Substitutions in a nanobody directed against a HigA antidote protein

The target is an addiction module antidote protein of the HigA family from Oceanospirillales, possibly a single domain of it.

Target sequence: MNMEGTIMTIKDHPHPGLILSKFLARRYITVGDLCTQMDIQSSHIENVLHGRRRIGALFAHRLCQAIGGKPQIWMRLQKRYDNAQQNPLP

Starting nanobody, numbered sequentially along the chain: QVQLVESGGGLVQAGGSLRLSCAASRSVSDIFSMGWYRQAPGKQRELVADINDDGSTNYADSVKGRFTIARDNAKNTAYLQMNSLKPEDTAVYYCNALILGRGVLDLWGQGTQVTVSS

A model of the two together, with the target as the first chain:
Amino acid sequence: MNMEGTIMTIKDHPHPGLILSKFLARRYITVGDLCTQMDIQSSHIENVLHGRRRIGALFAHRLCQAIGGKPQIWMRLQKRYDNAQQNPLP
Amino acid sequence: QVQLVESGGGLVQAGGSLRLSCAASRSVSDIFSMGWYRQAPGKQRELVADINDDGSTNYADSVKGRFTIARDNAKNTAYLQMNSLKPEDTAVYYCNALILGRGVLDLWGQGTQVTVSS
Repeated sequence: MNMEGTIMTIKDHPHPGLILSKFLARRYITVGDLCTQMDIQSSHIENVLHGRRRIGALFAHRLCQAIGGKPQIWMRLQKRYDNAQQNPLP
Repeated sequence: QVQLVESGGGLVQAGGSLRLSCAASRSVSDIFSMGWYRQAPGKQRELVADINDDGSTNYADSVKGRFTIARDNAKNTAYLQMNSLKPEDTAVYYCNALILGRGVLDLWGQGTQVTVSS
């Protein structure tokens, strides 16, 4: 393993649910924890984390109330993902 | 290419203090979170503290009340003030930054050794 600083790029436009899944694991936050804190069904959260469902405004705001941070970042990531799926680059 | 540059580690006696710094090597927008993880020999890397873009913080139970994380968004720098250090705090401390900008970057520093002697 290289001991100098490491740059890791997940993807140019990954589904934001994959990024969220990584972040939750690092903080030891389970789907159950989020379900309780966000008052959102666990199936909805699971679908987001697996990239099957969008992060909408309500989800983003409740997510950030639970884990901190600014919700606009998640909504922007979702918009970029959506745009990339409709207009893939060569 | 963006790198995280860490500083401030070293050898200190129990009860002492150290201050770690972690800076992005150039200006980077949209840093969602910055923080430190630590890894002692034979153990897994564990979260110590992190701080989000809204200033909210999260601390491991073992460091609450002793460590304080802060961030200077203008300088893309995070600081970890470590007070009342114990031998169990001995580890390599790694800075992490999660950048959610035009691309997604999950950056790690090279690590800095913190050794707390009794």

All structures and binding outcomes described here are computed, and none has been tested by experiment.

The first design carries S33M in CDR1 and is a poorer predicted binder than the starting nanobody. The original serine only grazes target F23, and with methionine the model finds no reliable way to dock the binder. The longer side chain may not fit, although without a pose this is conjecture. The starting sequence remains the working design.

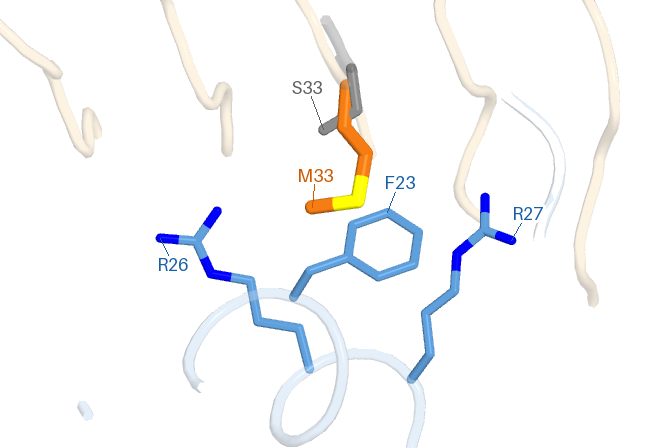
S33M beside target F23, R26 and R27, with the old side chain in gray, the new one in orange and target residues in blue. Here and below, any dashes link polar atoms that lie close in one sampled model; the discussion ignores those that don't recur across predictions.

D53N, in CDR2, leaves computed binding essentially unchanged and is not adopted. The aspartate lies against target K70 and hydrogen-bonds to its backbone, whereas the asparagine only brushes target I73. The nanobody shifts, and its D30 exchanges a salt bridge with target R76 for one with R80. The new arrangement may compensate for what is lost.

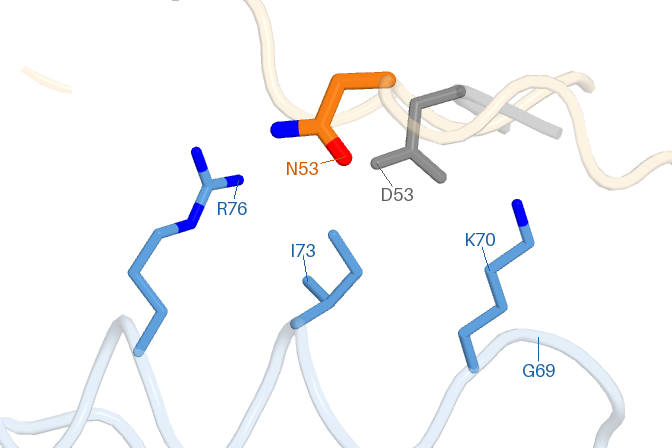
D53N with target G69, K70, I73 and R76.

Combining G101E and D106M in CDR3 is expected to reduce affinity. Binder G101 loses its backbone hydrogen bond to target R80, and the glutamate that replaces it sits marginally against target D12, a like charge. Methionine cannot reproduce the salt bridges from binder D106 to target K22 and R26, and the pose moves. Either substitution could be responsible, and both are dropped.

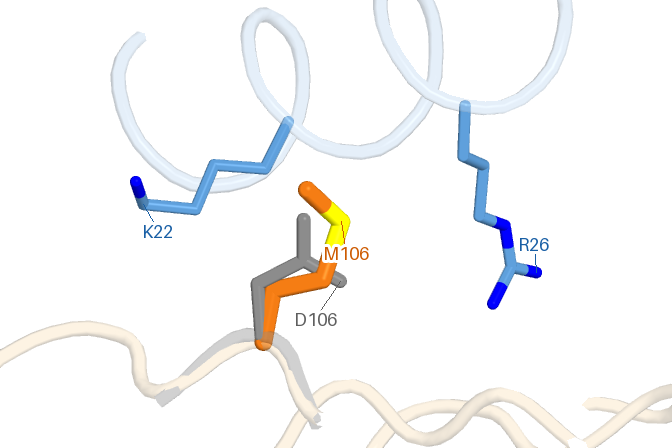
D106M near target K22 and R26, with the old binder laid onto the new pose.

With D54Q in CDR2, the modelled interaction gets weaker. The aspartate rests on target G69 and hydrogen-bonds to its backbone, but glutamine makes only glancing contact with G68 and G69. Binder D30 also loses its salt bridge to target R76, and binder F32 leaves target I73 and W74 for I67 and G68. The aspartate, which stays, appears to help position the neighbouring CDR1 loop.

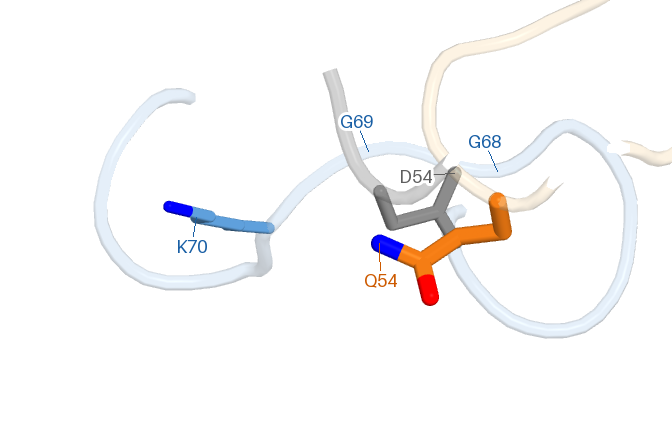
D54Q with target G68, G69 and K70.

The next design pairs T57A in CDR2 with R102G in CDR3, and computed binding goes up. Neither residue at binder position 57 makes lasting contact with the target. Binder R102 skims target D12 and R80, and glycine keeps only the slight contact with R80. Elsewhere, binder D30 gains contact with target I73, while binder Y37 leaves target R26 and binder G101 loses its hydrogen bond to R80. Removing a positive charge near a target arginine may help, but the two substitutions cannot be separated. Both enter the working design.

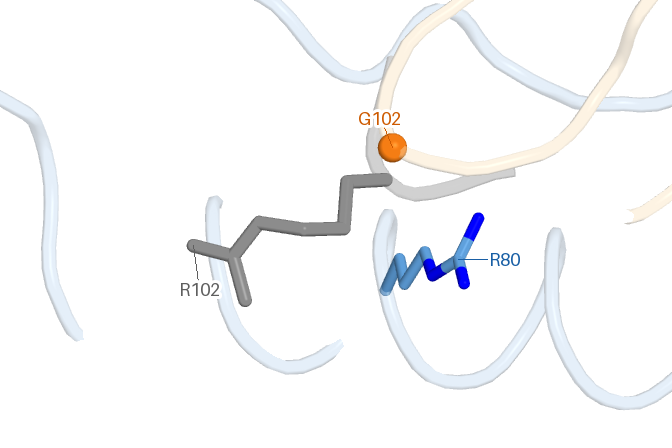
R102G next to target R80.

N58L in CDR2 together with G103P in CDR3 gives a much poorer predicted binder. Leucine lies against target R27 just as asparagine does, and proline, like glycine, scarcely reaches target D12. Binder L47 loses contact with target R27 and binder N52 with target G68, although other contacts form. Proline may restrict the shape of CDR3, but the contacts do not establish which substitution is at fault, and neither is retained.

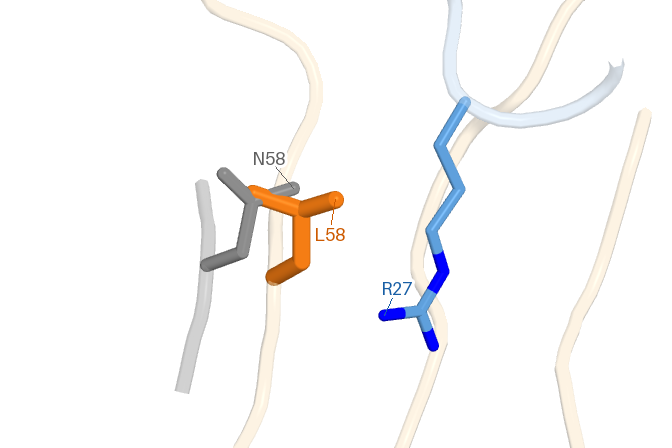
N58L against target R27.

V104N, in CDR3, makes the nanobody less likely to bind, by the model. Valine sits on a nonpolar patch formed by target P14 and I19, whereas asparagine finds no stable partner and the binder changes position. An amide is probably a poor match for a surface that offers so little hydrogen bonding, and the valine is kept.

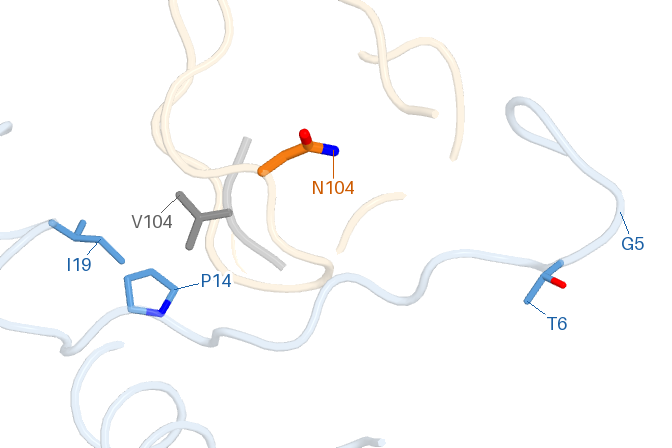
V104N with target G5, T6, P14 and I19.

Computed binding goes down sharply with S56T in CDR2. Serine lightly touches target R27 and the I67 to G69 stretch, and threonine keeps only faint contact with R27 and G68. Nearby, binder N52 comes away from target G68, and binder D53 loses its hydrogen bond to the backbone of target K70. The added methyl group may disturb how CDR2 settles against the target, so serine remains.

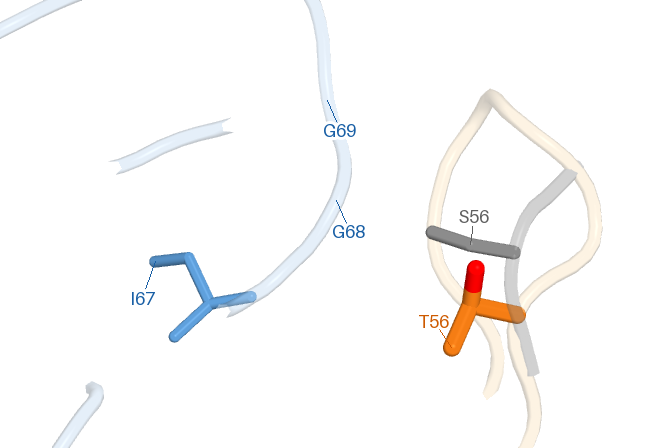
S56T with target I67, G68 and G69.

The CDR3 substitution L100E is expected to lower affinity. Leucine nestles among target I19, I73 and L77, while its backbone hydrogen-bonds to R80. Glutamate still reaches L77 and forms a salt bridge with R80, but it gives up I19 and I73. The new charge pair apparently does not repay the loss of hydrophobic burial, and the working design keeps leucine.

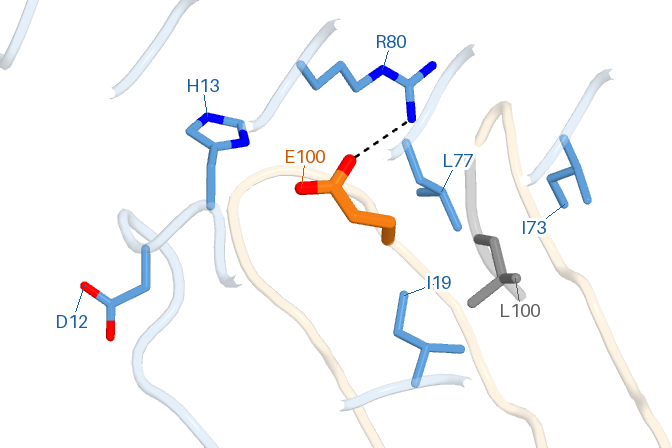
L100E with target D12, H13, I19, I73, L77 and R80.

When V104Y is made in CDR3, the modelled interaction weakens. Tyrosine preserves the contacts of valine with target P14 and I19 and extends to I10 and K22, so the contacts alone do not explain the decline. Taken with the asparagine result, this suggests that the site prefers a compact, wholly nonpolar side chain. The tyrosine is discarded.

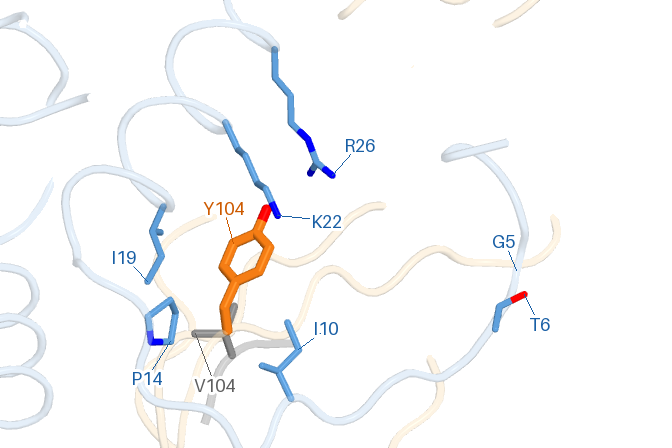
V104Y with target G5, T6, I10, P14, I19, K22 and R26.

A design with S33A in CDR1 and D50T in CDR2 is far less likely to bind, by the model. Alanine sits more firmly on target F23 than serine does. Threonine touches target R27 but cannot form the salt bridge that the aspartate makes, and new contacts from the binder's framework residues Y37 and L47 do not rescue the design. The lost charge pair is a plausible cause, though it is not tested alone. Neither substitution is carried forward.

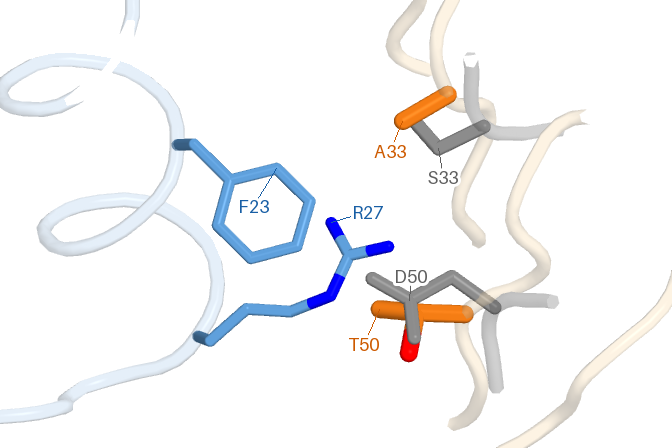
D50T and S33A with target F23 and R27.

N52D in CDR2 causes a large fall in computed binding. The asparagine hydrogen-bonds to target R27 and the backbone of I67 and rests on G68, while the aspartate variant yields no trustworthy pose. A negative charge might seem well suited to R27, but here it would lie close to binder D50 and the nonpolar target F23, and it may be costly to bury. The working design is unchanged.

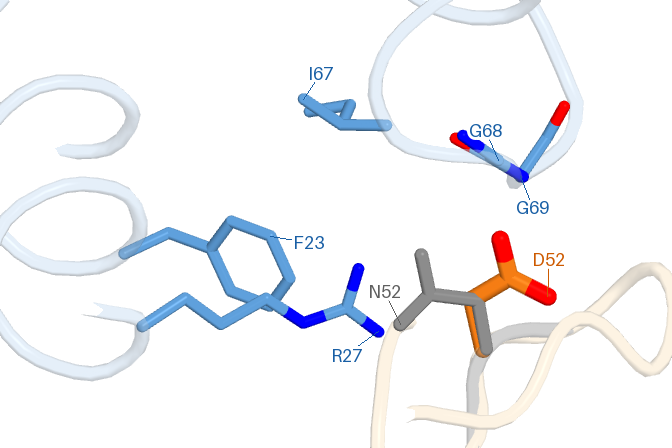
N52D laid onto the working design's pose, with target F23, R27, I67, G68 and G69.

Introducing S33F in CDR1 with N96T in CDR3 is expected to reduce affinity greatly. Phenylalanine lies against target F23 and R26, and threonine preserves the hydrogen bond from binder position 96 to R26. However, binder F32 loses target G69, binder D30 loses I73, and binder L47 moves from R27 to Y28. The added ring may displace its neighbours, which would agree with the methionine result, but the threonine could also contribute. Both are set aside.

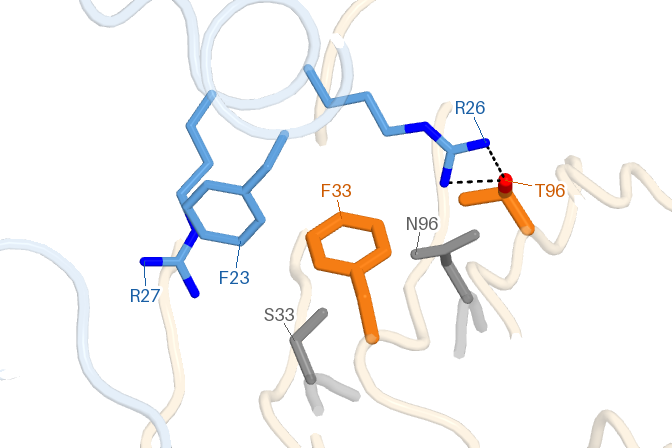
S33F and N96T with target F23, R26 and R27.

G103K in CDR3 produces a better predicted binder. Glycine is only just in reach of target D12, and lysine has no persistent target contact at all. The gains lie elsewhere in the loop, as binder L100 reaches target W74 and binder G101 recovers its backbone hydrogen bond to R80, while binder D30 leaves target I73. Lysine may favor a useful loop shape or feel a distant attraction to target E4 and D12, but no salt bridge is seen. It joins T57A and R102G in the working design.

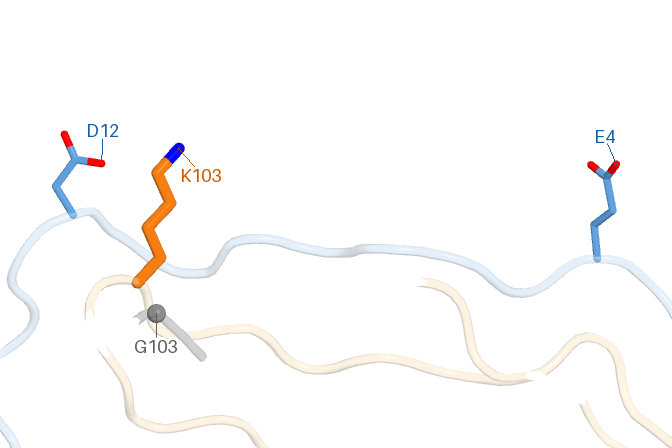
G103K with target E4 and D12.

S56T is then tried in this new background, and the modelled interaction again becomes much weaker. Threonine now presses on target G68, replacing the light contacts of serine with R27 and I67 to G69, and binder F32 loses target I73. The repeated result supports the inference that this CDR2 position tolerates a branched side chain poorly. Serine is retained.

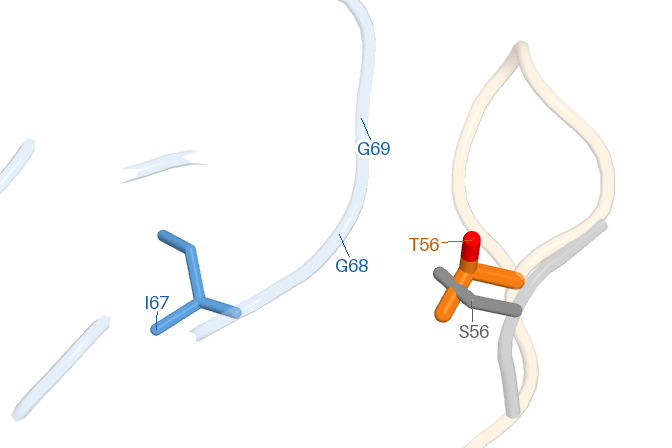
S56T in the G103K background, with target I67, G68 and G69.

With D53S in CDR2, the nanobody is a far poorer predicted binder. Serine holds none of the aspartate's contacts with target K70, and binder F32, N52 and D54 all lose contact with target G68 or G69. Asparagine also gives up K70 but is tolerated in the starting sequence, so side-chain size or support for the loop may matter more than charge or that particular hydrogen bond. The aspartate stays.

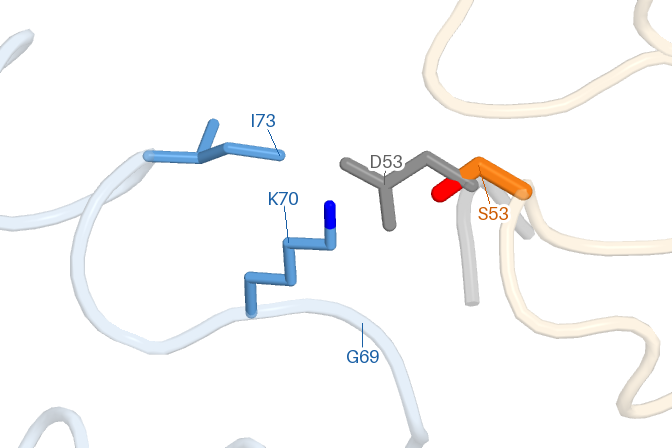
D53S with target G69, K70 and I73.

Computed binding goes down with D54N in CDR2. Despite its similar shape, asparagine only skims target G68 and G69 and loses the hydrogen bond to the G69 backbone. As with glutamine, binder D30 parts from target R76 and binder F32 from I73 and W74. Both amides thus point to a need for the carboxylate, probably as a stronger hydrogen-bond acceptor, and D54 is kept.

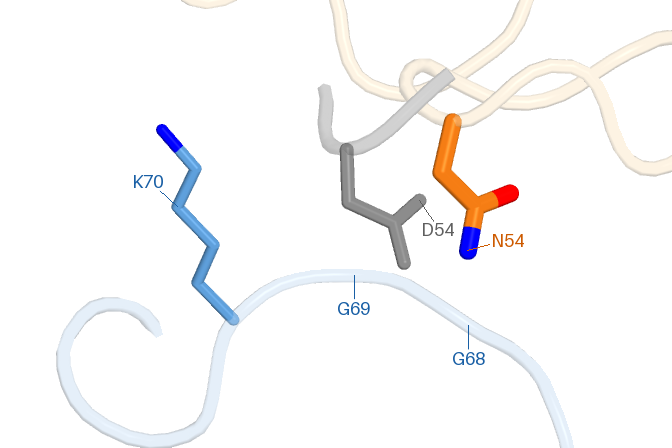
D54N with target G68, G69 and K70.

N52I in CDR2 is expected to enhance affinity. Isoleucine gives up the hydrogen bonds of asparagine to target R27 and I67, keeps the contact with G68 and adds one with the ring of F23. Binder L100 gains a backbone hydrogen bond to target R76, although binder F32 loses G69 and I73 and binder D53 loses its bond to K70. Together with the aspartate result, this suggests that covering nonpolar surface is worth more here than polar bonding. The substitution is adopted.

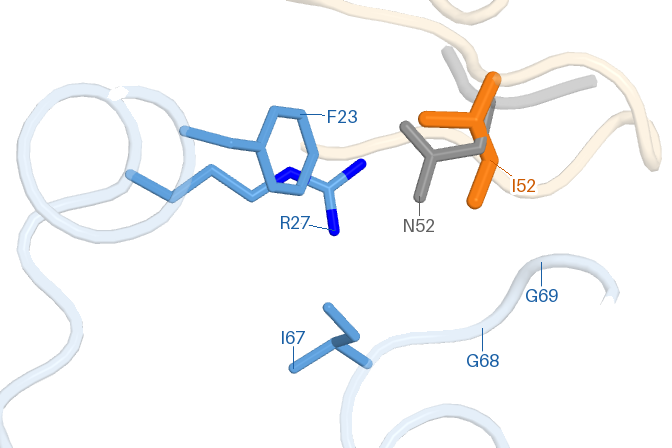
N52I with target F23, R27, I67, G68 and G69.

The best design overall carries N52I, T57A, R102G and G103K. It is a far better predicted binder than the starting nanobody, although its interface is modelled with only moderate confidence.

Final sequence: QVQLVESGGGLVQAGGSLRLSCAASRSVSDIFSMGWYRQAPGKQRELVADIIDDGSANYADSVKGRFTIARDNAKNTAYLQMNSLKPEDTAVYYCNALILGGKVLDLWGQGTQVTVSS

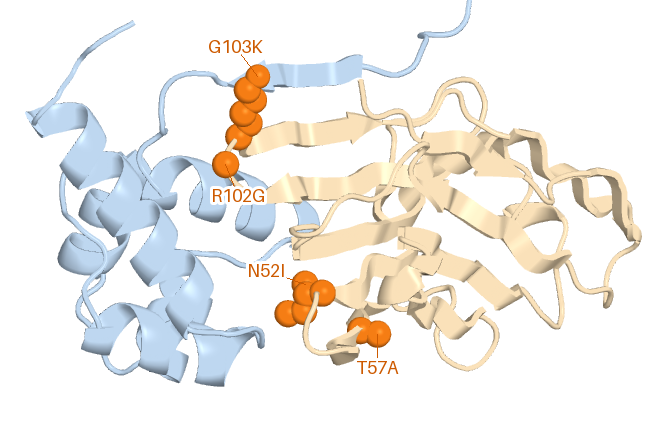
The final complex, with the target in pale blue, the binder in pale orange and the side chains that differ from the start as orange spheres.

Against this target, the predictions favor hydrophobic side chains on its nonpolar helical surface, with acidic residues at the basic margins. On the binder, F32 and I52 cover target F23, L100 sits among target I19, I73 and L77, and a compact V104 meets target P14 and I19. Binder D30 pairs with target R76, D50 with R27, and D106 with K22 and R26, although none of these salt bridges is tested in isolation. Along the target's glycine-containing loop, the model prefers a binder CDR2 with aspartate at 54, serine at 56 and a residue the size of aspartate at 53. In CDR3 it favors lysine at 103 and, alongside alanine at 57, glycine at 102, though neither grips the target directly. The predictions argue against negative charge at binder positions 52 and 100, a polar or bulky residue at 104, amides at 54, threonine at 56, serine at 53 and, more tentatively, large side chains at 33.